Designing a minibinder against the Streptomyces growth inhibitor PemK

Our target is the growth inhibitor PemK, from Streptomyces: MAVRRWDASRGGPRLAGAAHRPAPGEIWLAMVPLREDPARQLRHYCVVLAVHPGHAEVAQITTKDKDGRADHIRIPNDGWDKASGRAHWVEFGRTPRLVDYGMFLRSRPQGRCPAPVWRQLSRQVG

We start from this 84-residue minibinder: MPYRPLTREERRILRAAFRYIIRRYRRRHGGRPLSRYEELYAVYYMYRAARRNPRIRARLRRNPEDAVVIYRALKRLLRRYLAQ

Predicted starting complex, target first:
Amino acid sequence: MAVRRWDASRGGPRLAGAAHRPAPGEIWLAMVPLREDPARQLRHYCVVLAVHPGHAEVAQITTKDKDGRADHIRIPNDGWDKASGRAHWVEFGRTPRLVDYGMFLRSRPQGRCPAPVWRQLSRQVG
Amino acid sequence: MPYRPLTREERRILRAAFRYIIRRYRRRHGGRPLSRYEELYAVYYMYRAARRNPRIRARLRRNPEDAVVIYRALKRLLRRYLAQ
Repeated sequence: MAVRRWDASRGGPRLAGAAHRPAPGEIWLAMVPLREDPARQLRHYCVVLAVHPGHAEVAQITTKDKDGRADHIRIPNDGWDKASGRAHWVEFGRTPRLVDYGMFLRSRPQGRCPAPVWRQLSRQVG
Repeated sequence: MPYRPLTREERRILRAAFRYIIRRYRRRHGGRPLSRYEELYAVYYMYRAARRNPRIRARLRRNPEDAVVIYRALKRLLRRYLAQ
């Protein structure tokens, strides 16, 4: 799936095709690089923190229990992960992961980060 | 043209950010080639360093899409350095 960059010089109805562009606060399913071996990627939901030419900064979401950890926040599953009834946590305060737009696995976001969680996450983007 | 060209001052700021980050990578890597992910992160950190400067911040506030011209310039600096 190719994400088309908006071309402001053209204006009007020549907007990028049908693909939705990732935006801050959205939850996407993506192939997310491992920190210890970035040549490997695994399927994860993630919150888009910021967008750049060609890639996004994301915070990875996990179902591994991270209660009490300073580097994660509990995040409600408002329907964006239909395959799991488990609790979810999103990375917080760690270096964002960089995900090329071609590594997003859907044409649309799966949801939006709940406002209380987004307020915490967006403070670290700067 | 969708993007205003970089000014002389903006280019000076980008070169400073480039030098700051590449110096760190030189110390860590001893001249060995950077992997694709190391290059991606190097350019990202150069961008973050440049963005601390008020002129770059102001430009991006006026037009966030100007990140494209900044990223292109930083990638070009890195590629020239790596080709030496």

Every structure and binding effect here is a computational prediction, and none is a laboratory measurement.

Trial 1. We begin with Y44N, in the binder's second helix, and the variant shows poorer predicted binding. The change trades a large aromatic ring for a small polar amide. Neither version settles into a reliable position on the target, so we have no contacts to explain the difference. The starting design remains our baseline, meaning the best design so far.

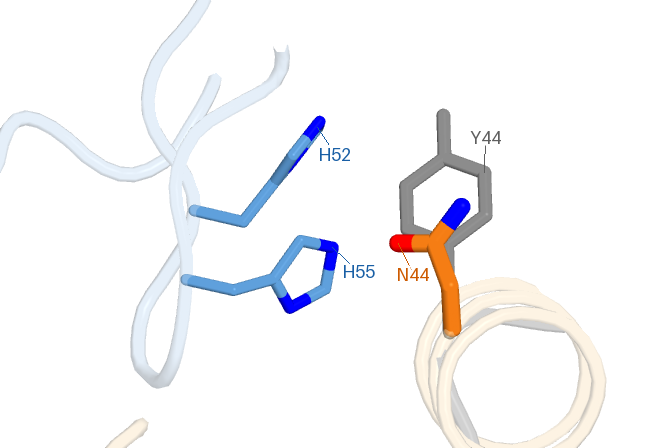
Y44N near target H52 and H55, with the old binder laid onto the new pose, the old side chain in gray, the new one in orange and the target's residues in blue. Throughout, dashed lines are the polar contacts of just the one model drawn; the text goes by what most predictions agree on, which may be fewer bonds.

Trial 2. Relative to the baseline, Y37K, earlier in the same helix, is predicted to bind worse. Here a tyrosine gives way to a long, flexible, positively charged side chain. The binder's placement is uncertain both before and after, so again we cannot point to a cause. We keep Y37.

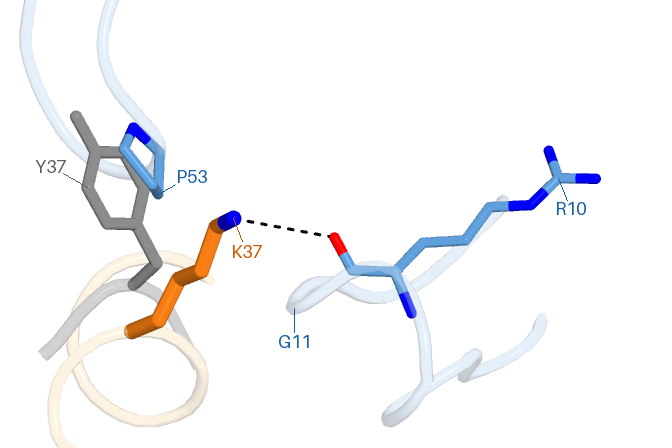
Y37K near target R10, G11 and P53, with the old binder laid onto the new pose.

Trial 3. The Y44F variant is predicted to bind the target better. Removing just the hydroxyl gives us a well-defined complex, in which F44 rests against target H52, H55, E57, P96 and L98. A flat ring plausibly suits this patch of histidines and nonpolar side chains, and the tyrosine's hydroxyl may have been hard to accommodate there. Y44F goes into the baseline.

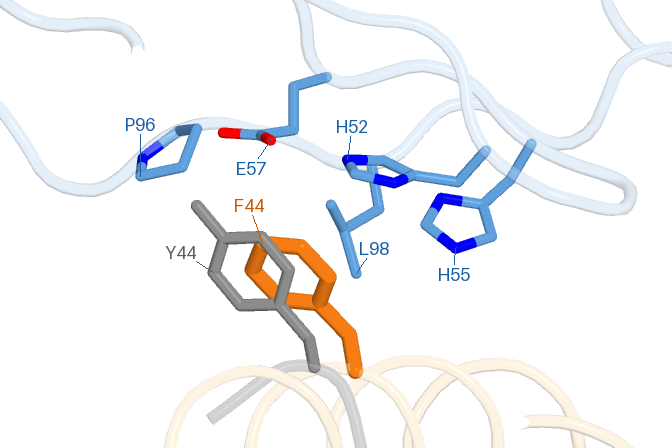
Y44F with target H52, H55, E57, P96 and L98.

Trial 4. In the binder's fourth helix, the V68N variant shows weaker predicted binding. V68 lies against target P53, a nonpolar pairing of valine and proline. With asparagine there, the binder no longer has a dependable placement. A polar amide is probably a poor partner for the proline ring, and we stay with valine.

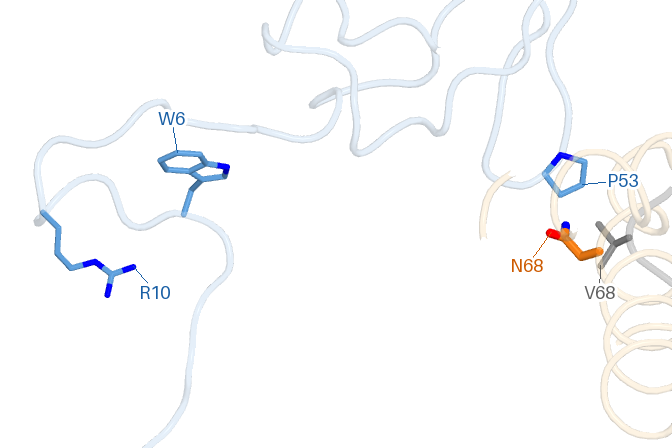
V68N with target W6, R10 and P53.

Trial 5. Compared with the baseline, P64V, also in the fourth helix, is expected to bind far worse. P64 makes no lasting contact with the target, yet replacing it leaves the whole complex uncertain. The contacts do not explain this. Proline restricts the backbone and may help position this helix, though that is an inference. P64 stays.

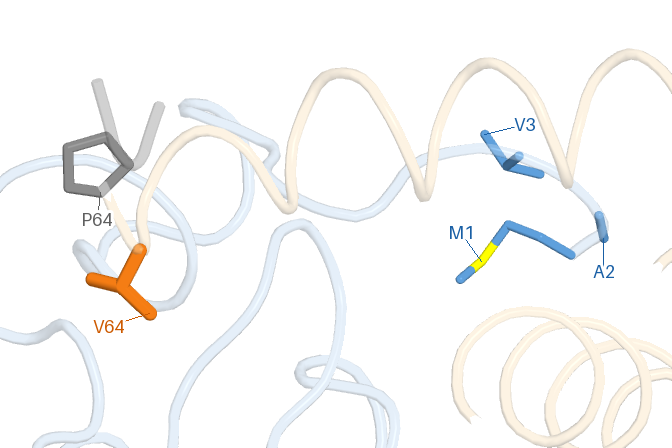
P64V with target M1, A2 and V3.

Trial 6. The R48E variant, back in the second helix, is modelled as binding the target worse. R48 only grazes target P96, whereas the new glutamate puts a negative charge near target E57. The hydrogen bond from binder Y71 to target H55 also disappears. Repulsion between the glutamates likely contributes, so even a marginal position can matter. We keep the arginine.

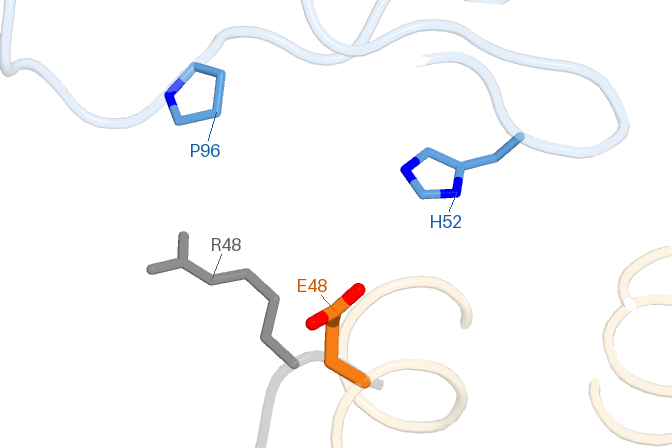
R48E with target H52 and P96.

Trial 7. The Y41F variant, in the middle of the second helix, shows much poorer predicted binding. Y41 sits against target P38 and L98 and forms a hydrogen bond to the backbone of L98. Phenylalanine keeps the ring but lacks the hydroxyl, and the binder loses its defined placement. The hydroxyl seems to anchor the helix to a target strand, and Y41 is retained.

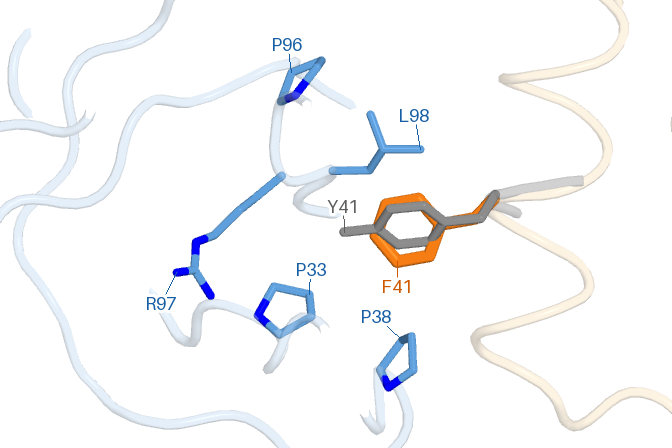
Y41F with target P33, P38, P96, R97 and L98, the variant laid onto the earlier design's pose.

Trial 8. Against the baseline, Y37N is expected to bind far better. Y37 leans on target P38 and Q41. The smaller asparagine touches target P33 and makes hydrogen bonds to Q41 and the backbone of P38. The binder shifts as well: its S35 meets target A39, its L40 meets target D100, and its Y41 leaves target P38. Binder E38 ends up near the like charge of target D37, yet the net prediction is favorable. A short amide appears to let the helix settle where it can satisfy these polar groups. We carry Y37N forward alongside Y44F.

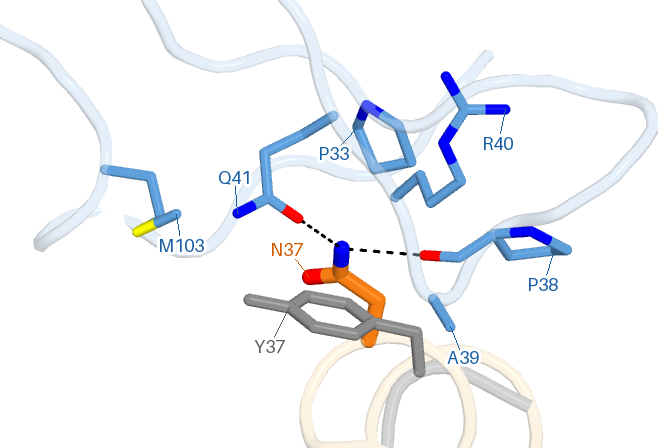
Y37N with target P33, P38, A39, R40, Q41 and M103.

Trial 9. The Y41L variant is predicted to bind the target far worse. In the shifted arrangement, Y41 lies against target P33, R97 and L98, still hydrogen-bonded to the L98 backbone. Leucine offers nonpolar bulk but neither a ring nor a hydroxyl, and no reliable complex emerges. Hydrophobic contact alone is apparently not enough, so the baseline stands.

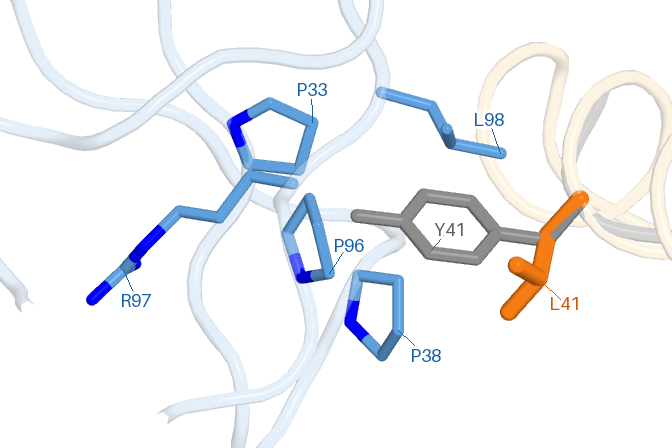
Y41L with target P33, P38, P96, R97 and L98, the variant laid onto the earlier design's pose.

Trial 10. Near the start of the second helix, the R36W variant shows poorer computed binding. R36 forms a salt bridge with target D100. The tryptophan instead lies against target G11 and G12, and the binder moves. The bulky ring may be drawing it into a less favorable position, although we cannot separate that from the loss of the positive charge. We keep R36.

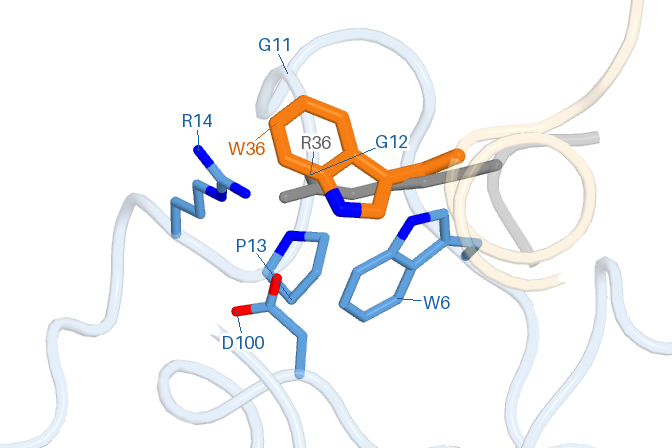
R36W with target W6, G11, G12, P13, R14 and D100.

Trial 11. Relative to the baseline, F44L is expected to bind much worse. F44 is seated against target H52, H55, E57 and L98, and with leucine the placement becomes uncertain. Both side chains are hydrophobic, which suggests that shape matters: a branched chain cannot present a flat face to the histidines. The change is set aside.

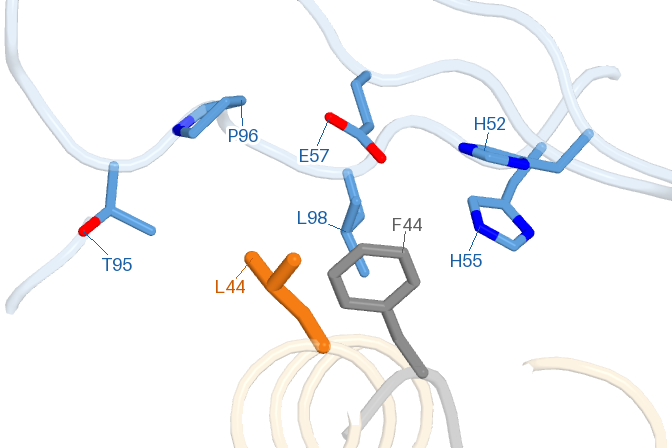
F44L with target H52, H55, E57, T95, P96 and L98.

Trial 12. The Y41F variant, now made with N37 in place, is predicted to bind the target far worse. Once more, we start from a tyrosine that touches target P33, R97 and L98 and bonds to the L98 backbone, and we end without a defined complex. The hydrogen bonds from N37 evidently cannot make up for the missing hydroxyl. Tyrosine stays.

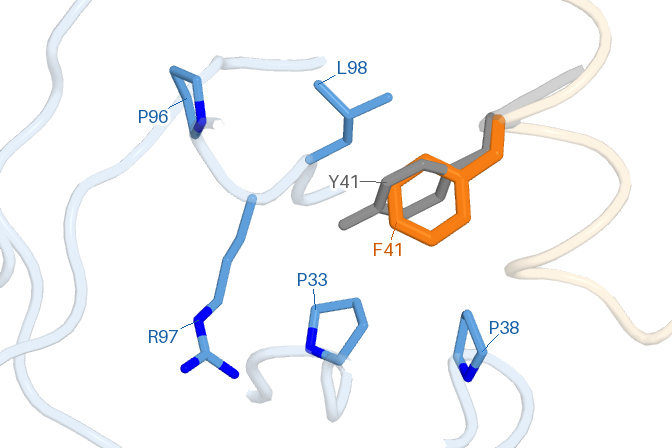
Y41F with target P33, P38, P96, R97 and L98, the variant laid onto the earlier design's pose.

Trial 13. In the fourth helix, the Y71L variant shows a large drop in predicted binding. Y71 rests on target P53 and H55 and forms a hydrogen bond with H55. Leucine is shorter and cannot make that bond, and the binder's position is no longer reliable. The ring, the hydroxyl or both could be responsible. We hold on to Y71.

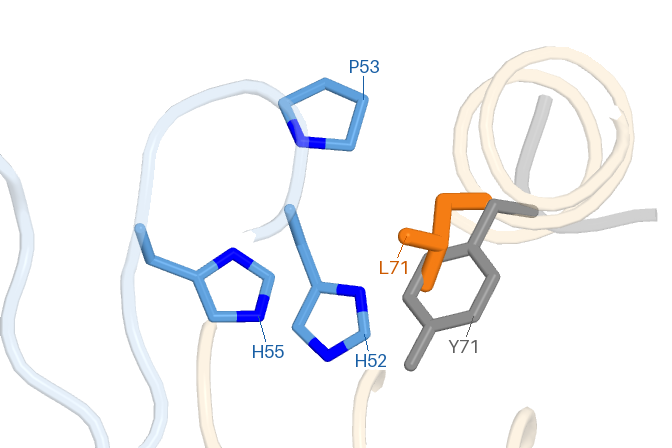
Y71L with target H52, P53 and H55.

Trial 14. Compared with the baseline, Y71W is computed to bind far worse. Tryptophan is aromatic and can donate a hydrogen bond, but it is wider and its donor sits elsewhere. Tyrosine's contacts with target P53 and H55 give way to an uncertain complex. Taken with the leucine result, this suggests that the site needs tyrosine's particular size and geometry. The baseline is unchanged.

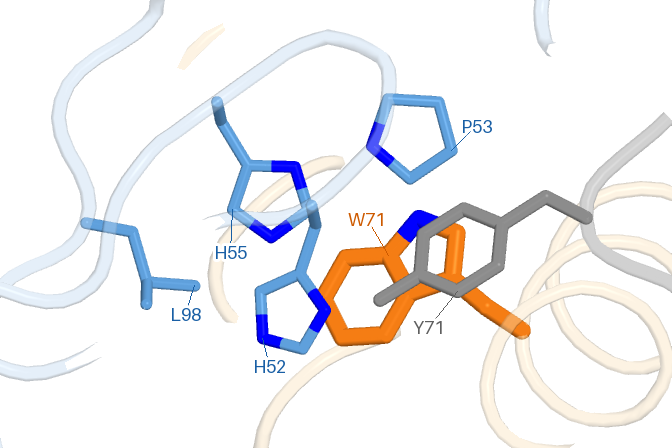
Y71W with target H52, P53, H55 and L98.

Trial 15. The Y41I variant is modelled as binding the target much worse. Isoleucine cannot reproduce tyrosine's reach across target P33, R97 and L98, and the binder again has no settled placement. Phenylalanine, leucine and isoleucine differ in shape, but all lack a group that could bond to the L98 backbone, which is the likeliest common cause. We keep Y41.

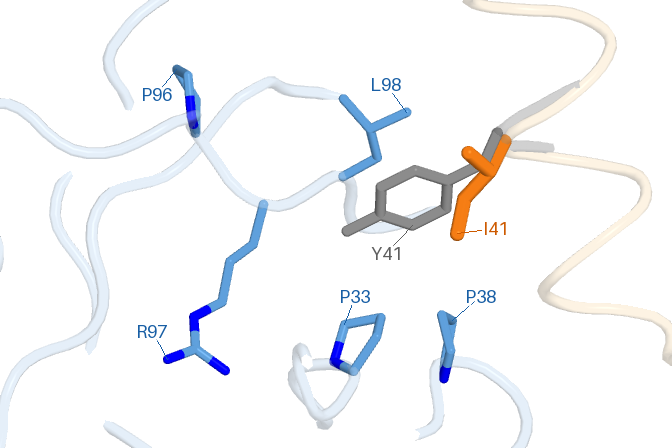
Y41I with target P33, P38, P96, R97 and L98, the variant laid onto the earlier design's pose.

Trial 16. The R36K variant shows essentially unchanged predicted binding. Lysine keeps the positive charge, but it makes no persistent contact with the target, and the salt bridge to target D100 is gone. That bridge therefore seems dispensable. The tryptophan's penalty more likely comes from its bulk, the binder's shift or the lost charge. With nothing gained, R36 remains.

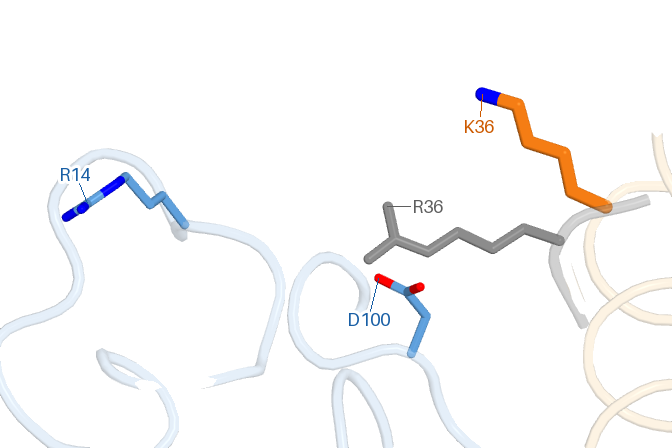
R36K with target R14 and D100.

Trial 17. Against the baseline, S35I, in the loop leading into the second helix, is expected to bind far worse. S35 sits against target A39, and with isoleucine the complex becomes uncertain. The larger, branched side chain may crowd the target's loop. Serine also often caps the start of a helix, so the cause could lie within the binder. We retain S35.

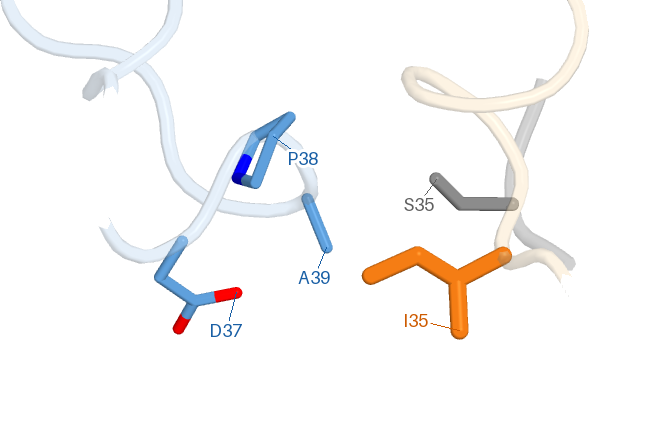
S35I with target D37, P38 and A39.

Trial 18. The F44H variant is predicted to bind the target better. Histidine preserves phenylalanine's contacts with target H52, E57 and L98, and turns the contact with target H55 into a hydrogen bond. Meanwhile, binder Y71 switches its own hydrogen bond from H55 to target H52. The site appears to favor a compact, flat ring with a well-placed polar atom. Asparagine lacks the ring, leucine lacks both features, and tyrosine's hydroxyl may reach too far. H44 joins N37 in the baseline.

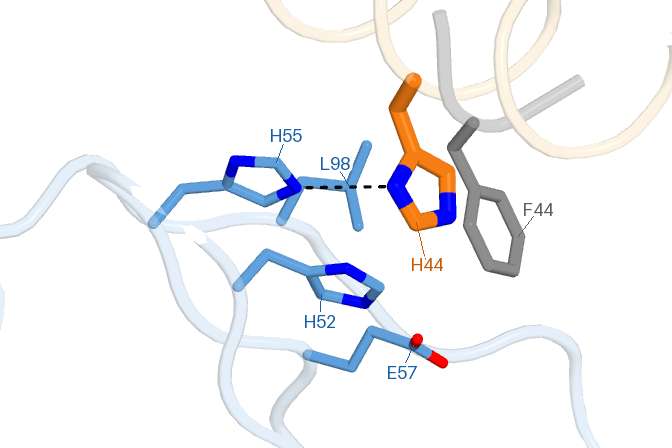
F44H with target H52, H55, E57 and L98.

Trial 19. The P2Y variant, in the loop at the binder's N-terminus, shows about the same computed binding. Neither proline nor tyrosine keeps up a contact with the target, which probably explains why so large a chemical difference has so little effect. We leave P2 in place.

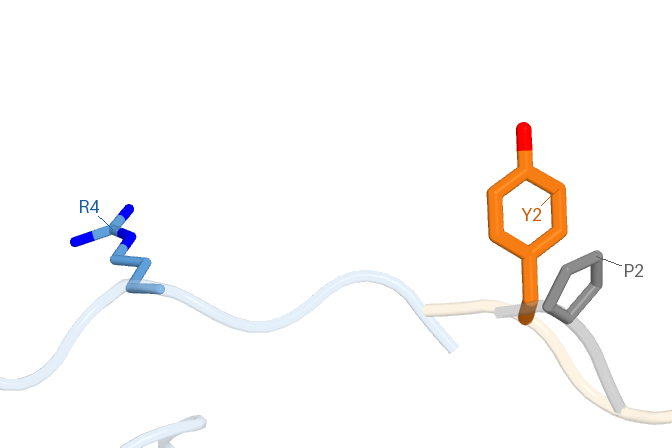
P2Y with target R4.

The best design overall is the one from trial 18, which differs from the start by Y37N and Y44H. It is predicted to bind far better than the starting design, and its modelled interface is well defined.

Here is its sequence: MPYRPLTREERRILRAAFRYIIRRYRRRHGGRPLSRNEELYAVHYMYRAARRNPRIRARLRRNPEDAVVIYRALKRLLRRYLAQ

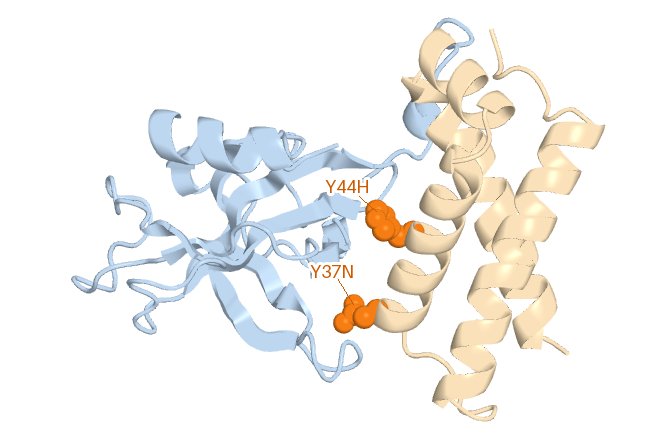
The whole final complex, with the target in pale blue, the binder in pale orange and the side chains that differ from the start as orange spheres.

So what does PemK want from a binder? The predictions favor an interface carried by positions 37, 41 and 44 of the binder's second helix and position 71 of its fourth. At 37, they favor a short amide that can bond to target Q41 and the P38 backbone. At 41, they favor tyrosine, whose hydroxyl reaches the backbone of target L98. At 44, they favor a compact ring, with histidine ahead of phenylalanine, probably because it bonds to target H55. At 71, they favor tyrosine again, lying against target H52, P53 and H55 and bonding to H52.

Around that core, the predictions favor a small serine at 35 beside target A39, a nonpolar valine at 68 against target P53, and proline at 64, even without a steady contact. Arginine and lysine serve about equally at 36. Binder L40 and A67 also touch the target, and binder E38 remains near the like charge of target D37, but none of these positions is tested.

The things to avoid, by these predictions, are dropping the hydroxyl at 41, putting leucine in place of the ring at 44 or 71, adding bulk at 35, 36 or 71, putting a polar amide at 68, and placing a negative charge at 48, near target E57. On this surface, hydrophobic bulk appears to count for less than side chains of the right size with precisely placed hydrogen bonds.